# Designing a minibinder against a DUF1651 domain

A tryptophan on a β-strand marks the binding site of this target, a DUF1651 domain-containing protein from Synechococcales. The site continues along that strand through a stretch rich in leucine, lysine and arginine. Every structure and outcome described here is computed, and none is measured.

Target sequence: MATQWWVRPRFDGGCDYVRLRLDGSPAADPAGNVEWIEGSHLPPQMPLLKKRLWFSAELAQRRQLQLQASGFEPSQPVF

Starting binder, 83 residues: QAEFEIYTPKGRLVLDEDGEPVLEIPNRSEILLENLRPIFKIYRKDPKKGRKLLEDYLERVKRELDPEDVERARAIAEEELSQ

Here is the predicted structure of the unmutated complex.
Amino acid sequence: MATQWWVRPRFDGGCDYVRLRLDGSPAADPAGNVEWIEGSHLPPQMPLLKKRLWFSAELAQRRQLQLQASGFEPSQPVF
Amino acid sequence: QAEFEIYTPKGRLVLDEDGEPVLEIPNRSEILLENLRPIFKIYRKDPKKGRKLLEDYLERVKRELDPEDVERARAIAEEELSQ
């Protein structure tokens, strides 16, 4: 999978989002090849980008479990 | 010394509490400019609409990001729009 989304609803009707981009390369990069983007989206405003991090594939898997524990669910893109 | 740091072209590689490498992006101004760039494009076509969008977005930054990011976003906007 090249891109994955995690979304958690907010009380104001918007959401928190995390988007991961897997570069699709079979070769592991020790410096991290998973782009991890965090933000929030509150329509009709434009999305807010908060953080961009790069993780190893192993760390990204563990962080996704933490997202799920925090109430995030897999989602279609929200913008 | 318990911390391990490596600088890369994308940013600074550090170890978290679990000993896992995390690439930190050091340039907060670039993140904020990425948020602001679409608003600046609208402002150039329609300054009244663009100003309203900018004001709304800065209030959101104030609520959701650190105080230092708010000051950076204001400075970026003031410099871009001070013509």
């Amino acid at each position: 999978m090249a891109t994955q989304w995690w979304v958690r609803p907010r009380f104001d009707g918007g959401c928190d989002y995390v988007r991961l981009r897997l570069d699709g390369s079979p070769a592991a990069d020790p410096a991290g090849n998973v782009e991890w983007i965090e933000g929030s989206h509150l329509p009709p405003q434009m999305p807010l980008l908060k953080k961009r991090l790069w993780f190893s594939a192993e760390l990204a898997q563990r962080r996704q479990l933490q997202l799920q524990a925090s109430g995030f669910e897999p989602s279609q893109p929200v913008f | 010394q318990a911390e391990f740091e490596i600088y890369t072209p994308k940013g600074r590689l550090v170890l978290d509490e679990d000993g896992e490498p995390v690439l930190e992006i050091p340039n907060r101004s670039e993140i904020l400019l990425e948020n602001l760039r679409p608003i600046f494009k609208i402002y150039r076509k329609d300054p009244k609409k663009g100003r309203k969008l900018l004001e709304d977005y800065l209030e959101r930054v104030k609520r959701e990001l650190d105080p230092e990011d708010v000051e950076r976003a204001r400075a970026i906007a003031e410099e871009e729009l001070s013509q």

In the starting model, the binder's second strand pairs with the target at Trp54. Its first helix covers target Met46, Leu49 and Arg52, and its second helix faces target Ser40, Leu48 and Lys50. Each step alters the working design, the best one found up to that point.

## The strand beside the tryptophan

Step 1 is Val22→Ile, at a strand position that rests against target Phe55. The change is predicted to be neutral and is not kept. Isoleucine also reaches target Leu53 and Leu59, but this hydrophobic patch appears equally well served by either β-branched side chain.

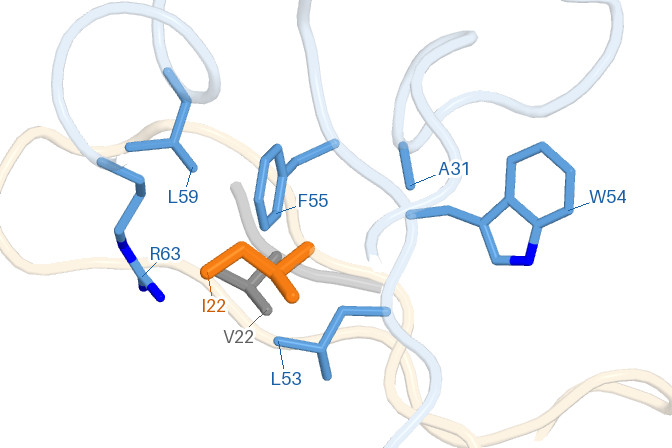
Val22→Ile near target Leu53, Phe55 and Leu59, with the old side chain in gray, the new one in orange and target residues in blue. Throughout, dashed lines are the polar contacts of just the one model drawn; the description keeps to bonds found in a majority of the models.

Step 2 combines Val22→Ile + Ile25→Glu + Pro26→Ala. Val22 touches target Phe55, Ile25 lies against target Trp54, and Pro26, just past the strand, has no lasting contact. Predicted binding is stronger, and this becomes the working design. Ile22 stays on Phe55, Glu25 meets target Leu53, and Ala26 forms a backbone hydrogen bond with target Arg52. Unlike proline, alanine has an amide hydrogen to donate, so it may extend the strand pairing, although its effect cannot be separated from the others.

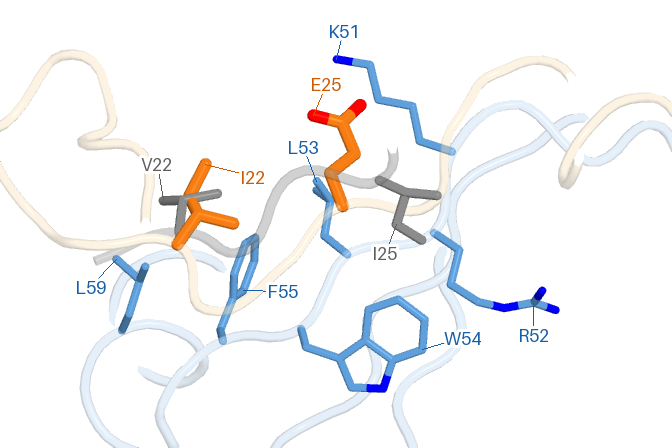
Val22→Ile and Ile25→Glu beside the target strand from Lys51 to Phe55.

## The helices and the strand edge

Step 3 tests Glu34→Leu + Glu64→Trp. In the first helix, Glu34 touches target Leu49 and forms a salt bridge with target Arg52. In the second, Glu64 bridges to target Arg10 and Lys50, hydrogen-bonds to Ser40 and lies against Leu48. The modelled interface deteriorates sharply, and the pair is dropped. Both replacements keep nonpolar contacts, but the salt bridges disappear, as do hydrogen bonds from binder Arg28 to target Lys50 and from binder Arg60 to target Ser40. Hydrophobic bulk seems a poor substitute for acids on this basic surface.

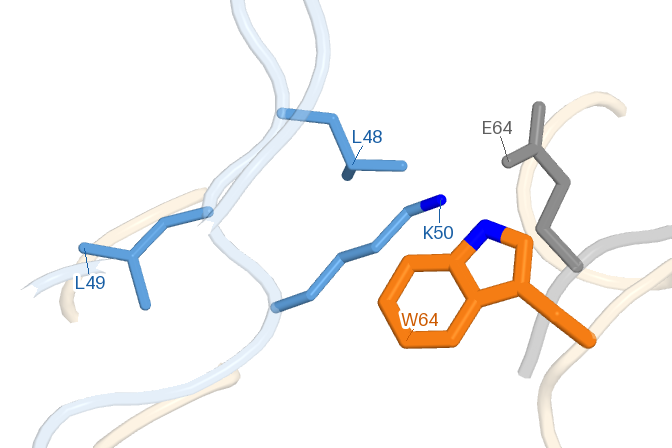
Glu64→Trp near target Leu48, Leu49 and Lys50, with the old binder laid onto the new pose.

Step 4 introduces Lys10→Trp + Glu25→Asp + Glu64→Lys. The binder's Lys10, in a loop, only grazes target Ser25, while Glu25 touches target Leu53 and Glu64 holds its salt bridges. The predicted effect is strongly negative, and the variant is discarded. It cannot be placed reliably on the target. A lysine facing target Arg10 and Lys50 would plausibly be repelled, though the other changes may contribute.

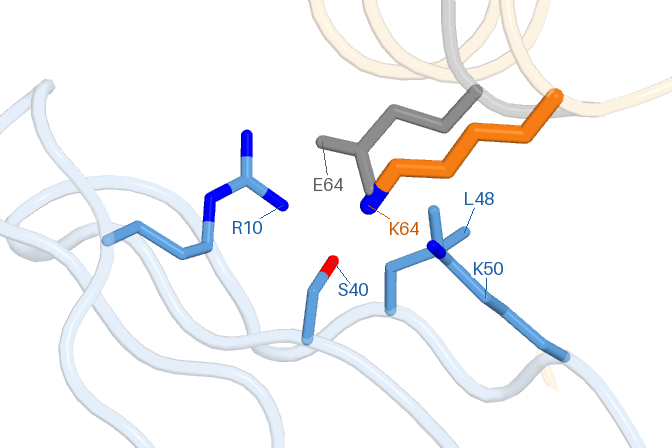
Glu64→Lys near target Arg10, Ser40 and Lys50, with the variant laid onto the earlier design's pose.

In step 5, Leu23→Phe + Glu64→Phe puts aromatic rings at both ends of the site. Leu23 contacts target Asn33, Trp54 and Phe55 and pairs with the Trp54 backbone, while Glu64 faces target Arg10 and Lys50. Predicted binding is much weaker, so neither change is retained. No dependable pose emerges, and the missing acid and crowding at the strand are both possible causes.

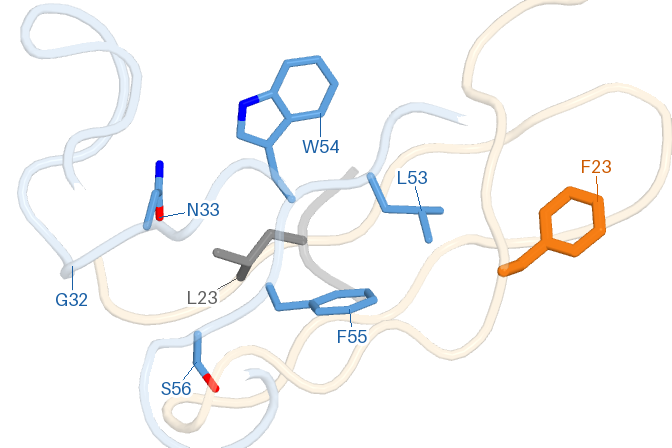
Leu23→Phe near target Asn33, Trp54 and Phe55, with the variant laid onto the earlier design's pose.

Step 6 makes the single change Glu64→Gln, at the residue linking target Arg10, Ser40 and Lys50. This is predicted to be severely deleterious, and the glutamate stays. The model no longer settles on a binding position. Since glutamine has nearly the same shape and can still form hydrogen bonds, the negative charge is probably what matters.

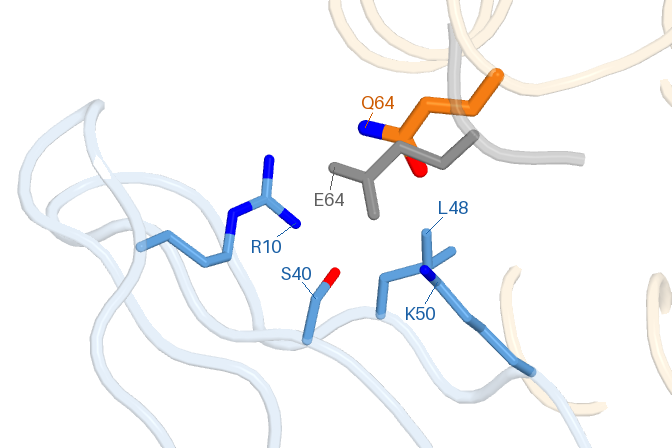
Glu64→Gln among target Arg10, Ser40, Leu48 and Lys50, with the variant laid onto the earlier design's pose.

Step 7 applies Glu64→Trp alone, replacing the same salt-bridging residue. It is predicted to diminish binding greatly and is rejected. The pose is again uncertain. This change is therefore sufficient for a loss like that in step 3, and every replacement tried here shares the absence of a carboxylate.

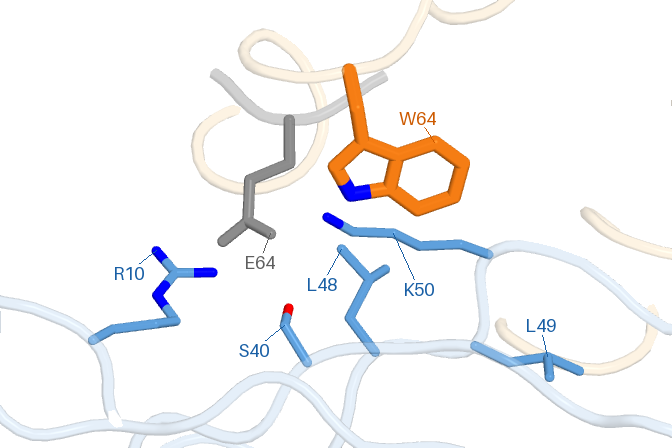
Glu64→Trp near target Arg10, Leu48 and Lys50, with the variant laid onto the earlier design's pose.

Step 8 is Leu23→Tyr + Glu25→Ser + Arg28→Leu. Leu23 and Glu25 lie along target Leu53 to Phe55, and Arg28, in the first helix, hydrogen-bonds to the backbone of target Lys50. The predicted effect is heavily negative, leaving the working design as it is. Tyr23 keeps the Trp54 pairing and reaches target Pro30 and Ala31, and Ser25 pairs with target Arg52. Leu28, however, loses touch with the target, and binder Arg60 gives up its bond to target Gln45. These lost polar links may outweigh the gains, but no single cause is established.

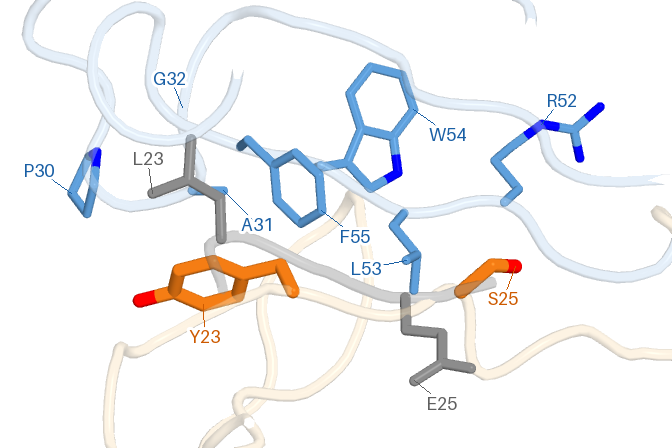
Leu23→Tyr and Glu25→Ser near target Pro30, Ala31, Arg52 and Trp54.

Step 9 pairs Glu34→Asn + Leu65→Ala. Glu34 forms the salt bridge to target Arg52, and Leu65, just after the second helix, leans on target Lys50. The modelled interface deteriorates, and both changes are set aside. Asn34 keeps the contact with target Leu49 but not the bridge, Ala65 falls out of contact, and binder Arg28 loses its bond to Lys50. The loss of charge, of nonpolar cover, or of both is the likely cost.

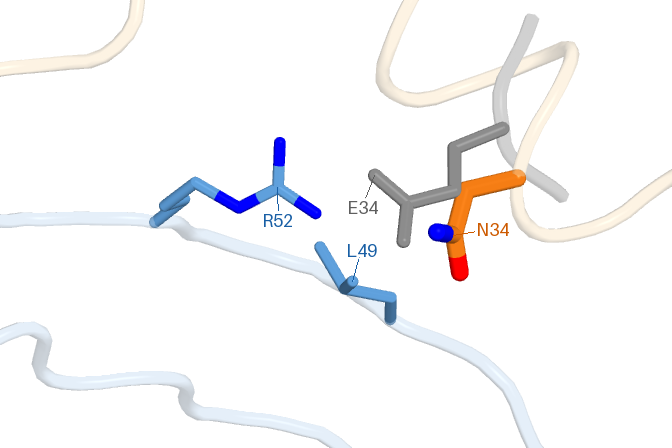
Glu34→Asn beside target Leu49 and Arg52.

Step 10, Leu23→Gly, removes the side chain that touches target Asn33, Trp54 and Phe55. The change is predicted to boost binding and is carried forward. Gly23 only brushes Trp54 and Phe55, without the former backbone bond. Binder Ile22 leaves Phe55, and the salt bridges from binder Asp16 and Glu20 to target Arg63 and Arg62 also vanish. The contacts do not explain the gain, though a flexible glycine might let the strand settle with less strain.

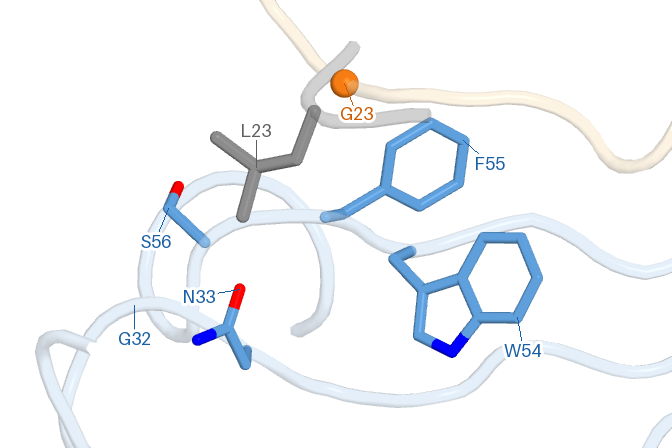
Leu23→Gly near target Asn33, Trp54 and Phe55.

## The loops and the rim of the site

Step 11 tests Lys10→Arg + Tyr57→Phe. Binder Lys10 now rests on target Trp54, and Tyr57, in the second helix, on target Leu48. The predicted effect is positive, and both changes join the working design. Phe57 preserves the Leu48 contact, while the binder's new Arg10 stays on Trp54 and adds a salt bridge to target Asp29. A flat, charged guanidinium group suits an aromatic ring next to an acid, which may explain the gain, but neither change is tested alone.

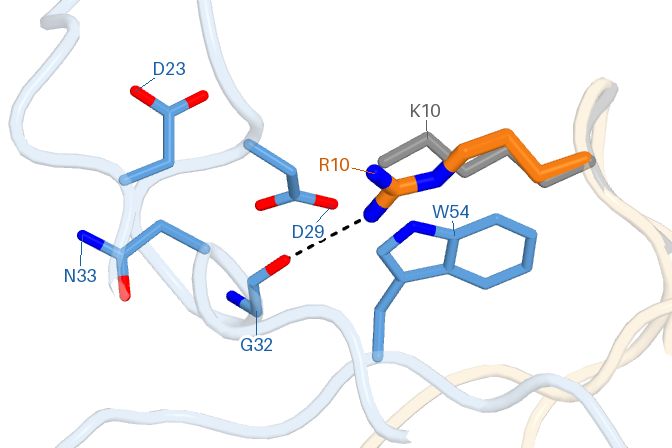
Lys10→Arg near target Asp29 and Trp54.

Step 12 brings Val14→Ile + Glu24→His + Ser29→Asp. Val14, in the first strand, skims target Leu53, Glu24 now provides the backbone bond to target Trp54, and Ser29 has no regular partner. Predicted binding is essentially unchanged, and the variant is not adopted. Ile14 reaches target Leu59, and His24 keeps the backbone bond, touches the Trp54 side and hydrogen-bonds to target Asp29. The binder's own Asp29 remains unengaged. Binder Glu3 gains salt bridges to target Arg62 and Arg63, but binder Arg10 leaves Trp54, so gains and losses may cancel.

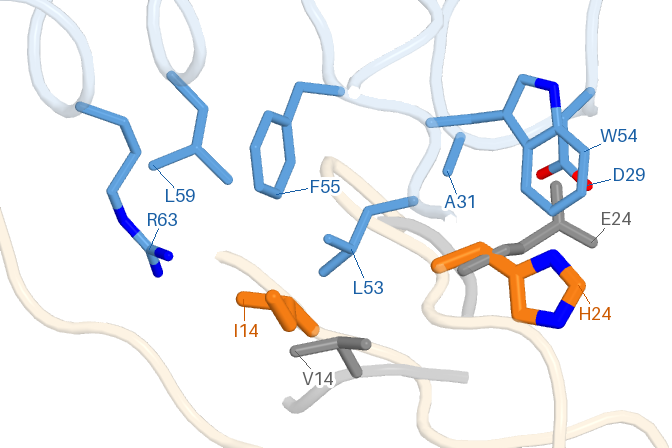
Glu24→His and Val14→Ile near target Asp29, Trp54 and Leu59.

Step 13 uses Val14→Ile + Glu24→His + Leu53→Ala. The first two positions again face target Leu53 and Trp54, while the binder's Leu53, in the second helix, makes no persistent contact. The combination is predicted to be neutral and is not kept. His24 and Glu3 behave as before, binder Arg10 again leaves Trp54, and Ile14 touches the target only lightly. Ala53 stays clear of the target, suggesting that this position matters little to the interface.

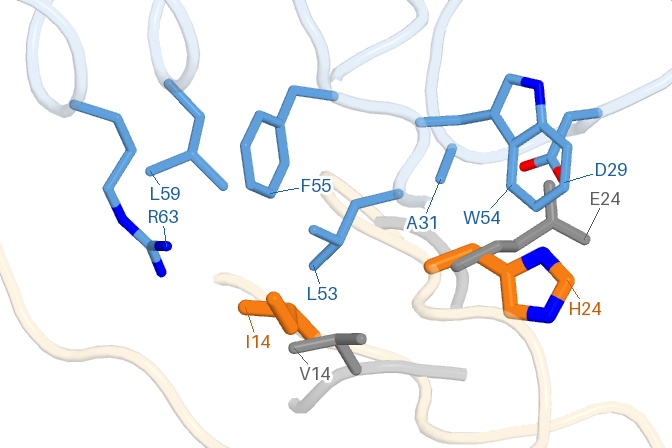
Glu24→His and Val14→Ile with target Asp29, Trp54, Phe55 and Leu59.

Step 14 is Ala26→Trp, where the alanine pairs with the backbone of target Arg52 and touches target Trp54. Predicted binding is weaker, so the alanine remains. Trp26 keeps the backbone bond but lies against Arg52 in place of Trp54. Binder Arg10 also leaves Trp54, although neutral variants share that loss. The large ring may simply fit this junction poorly.

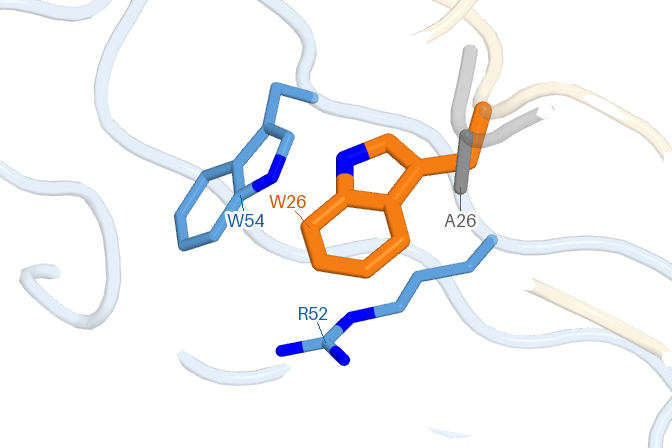
Ala26→Trp beside target Arg52 and Trp54.

Step 15 combines Ala2→Asn + Val14→Ile + Glu24→His. Ala2 has no stable contact, Val14 is at the edge of target Leu53, and Glu24 pairs with target Trp54. The modelled interface is about as good as before, and the working design stands. Asn2 finds no partner, and His24 again engages target Asp29 and Trp54 as binder Arg10 moves off the ring. This looks like another even exchange.

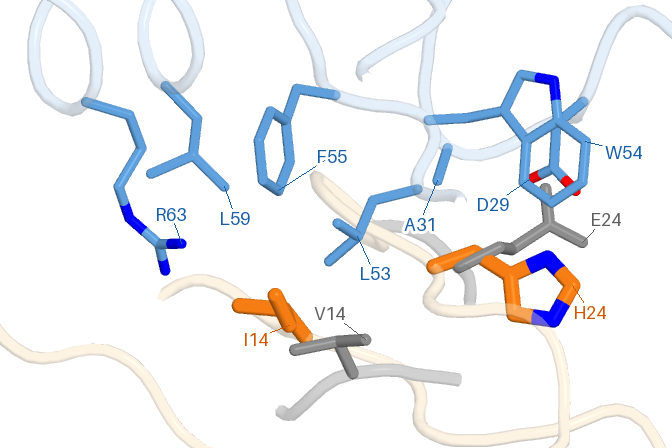
Glu24→His and Val14→Ile near target Asp29, Leu53, Trp54 and Phe55.

## Polar contacts and the strand flanks

Step 16 introduces Arg10→Gln + Asn35→Tyr + Arg60→Leu. Binder Arg10 contacts target Asp29 and Trp54, and Asn35 hydrogen-bonds to the backbone of target Leu49. Arg60, in the second helix, bonds to target Ser40, Gln45 and the Met46 backbone. The set is predicted to be highly deleterious and is dropped. No trustworthy pose is found. Leucine cannot reproduce the hydrogen bonds of Arg60, but polar contacts are at stake at all three positions, so the blame cannot be assigned.

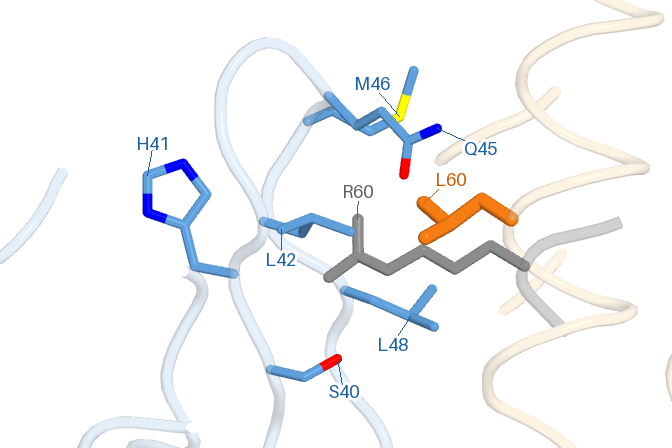
Arg60→Leu near target Ser40, Gln45, Met46 and Leu48, with the variant laid onto the earlier design's pose.

Step 17 tests Val14→Ile + Asp56→Glu. Val14 lightly touches target Leu53, and Asp56, in the second helix, has no consistent contact. The predicted effect is negligible, and neither change is retained. Ile14 grazes target Leu53 and Phe55, and Glu56 just reaches target Gln45. Both positions seem too peripheral for an extra methylene group to matter.

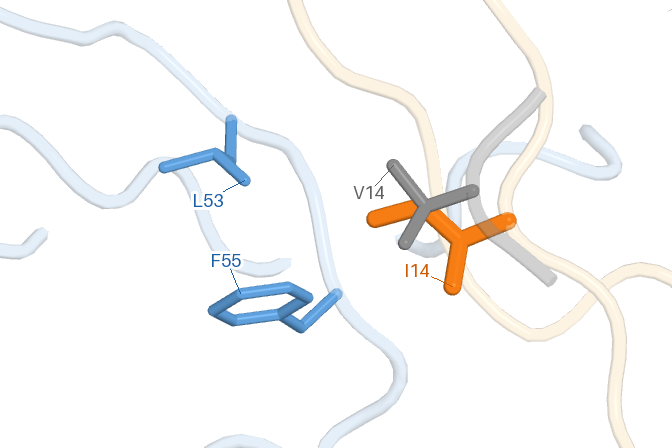
Val14→Ile near target Leu53 and Phe55.

Step 18 is Glu24→His + Ala26→Tyr, at the residues that pair with the backbone of target Trp54 and Arg52, respectively. The pair is predicted to diminish binding and is rejected. Both backbone bonds survive, and Tyr26 touches Arg52 and Trp54, so lost pairing is not the explanation. Because His24 appears in neutral variants and Trp26 alone is unfavorable, aromatic bulk at position 26 is the more likely cause.

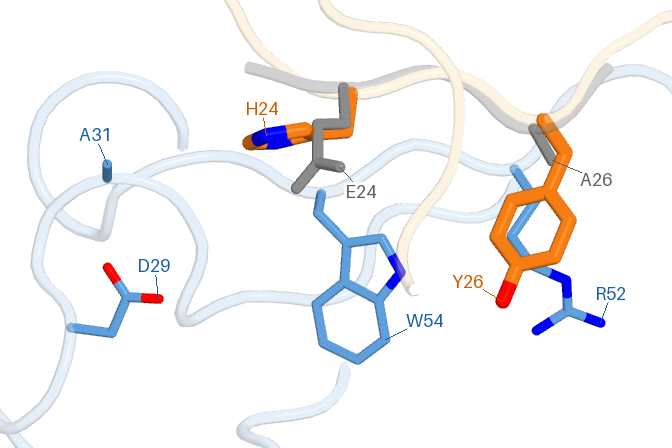
Glu24→His and Ala26→Tyr near target Asp29, Arg52 and Trp54.

## The whole interface

The best design is the one from step 11, carrying Lys10→Arg + Val22→Ile + Leu23→Gly + Ile25→Glu + Pro26→Ala + Tyr57→Phe. Its predicted binding is much stronger than that of the starting binder, and its interface is modelled with confidence.

Final sequence: QAEFEIYTPRGRLVLDEDGEPIGEEANRSEILLENLRPIFKIYRKDPKKGRKLLEDFLERVKRELDPEDVERARAIAEEELSQ

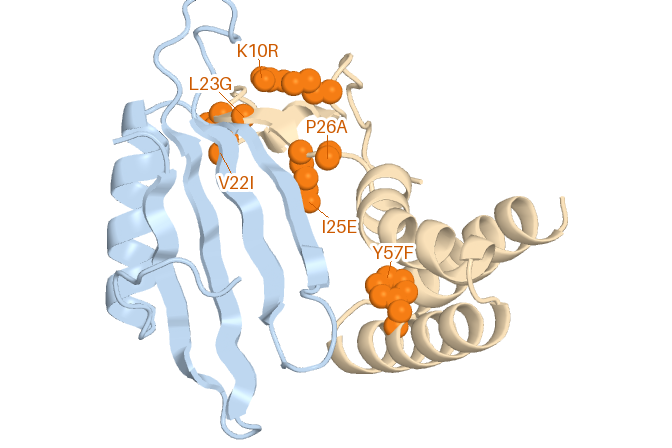
The final complex, with the target in pale blue, the binder in pale orange and side chains that differ from the start as orange spheres.

The predictions most clearly favor a glutamate at binder position 64, facing target Arg10, Ser40 and Lys50. Even glutamine fails to replace it. They also support keeping binder Glu34 against target Arg52, along with the hydrogen bonds from binder Arg28, Asn35 and Arg60 to the target backbone, although these residues are only changed in combination.

Along the target's strand, the models favor backbone pairing from binder positions 24 and 26, with glycine at 23, a small alanine at 26, and an arginine at 10 spanning target Asp29 and Trp54. Nonpolar side chains complete the site: binder Ile31 on target Leu49, Pro38 and Ile39 on Met46, Phe57 on Leu48, Leu65 on Lys50, and Ile22 on Leu59.

The predictions argue against removing the charge at position 64, placing aromatic rings at 26 and, less directly, at 23, or trading polar anchors for hydrophobic bulk. Extra contacts at the rim, as at binder positions 14 and 56, bring no predicted benefit.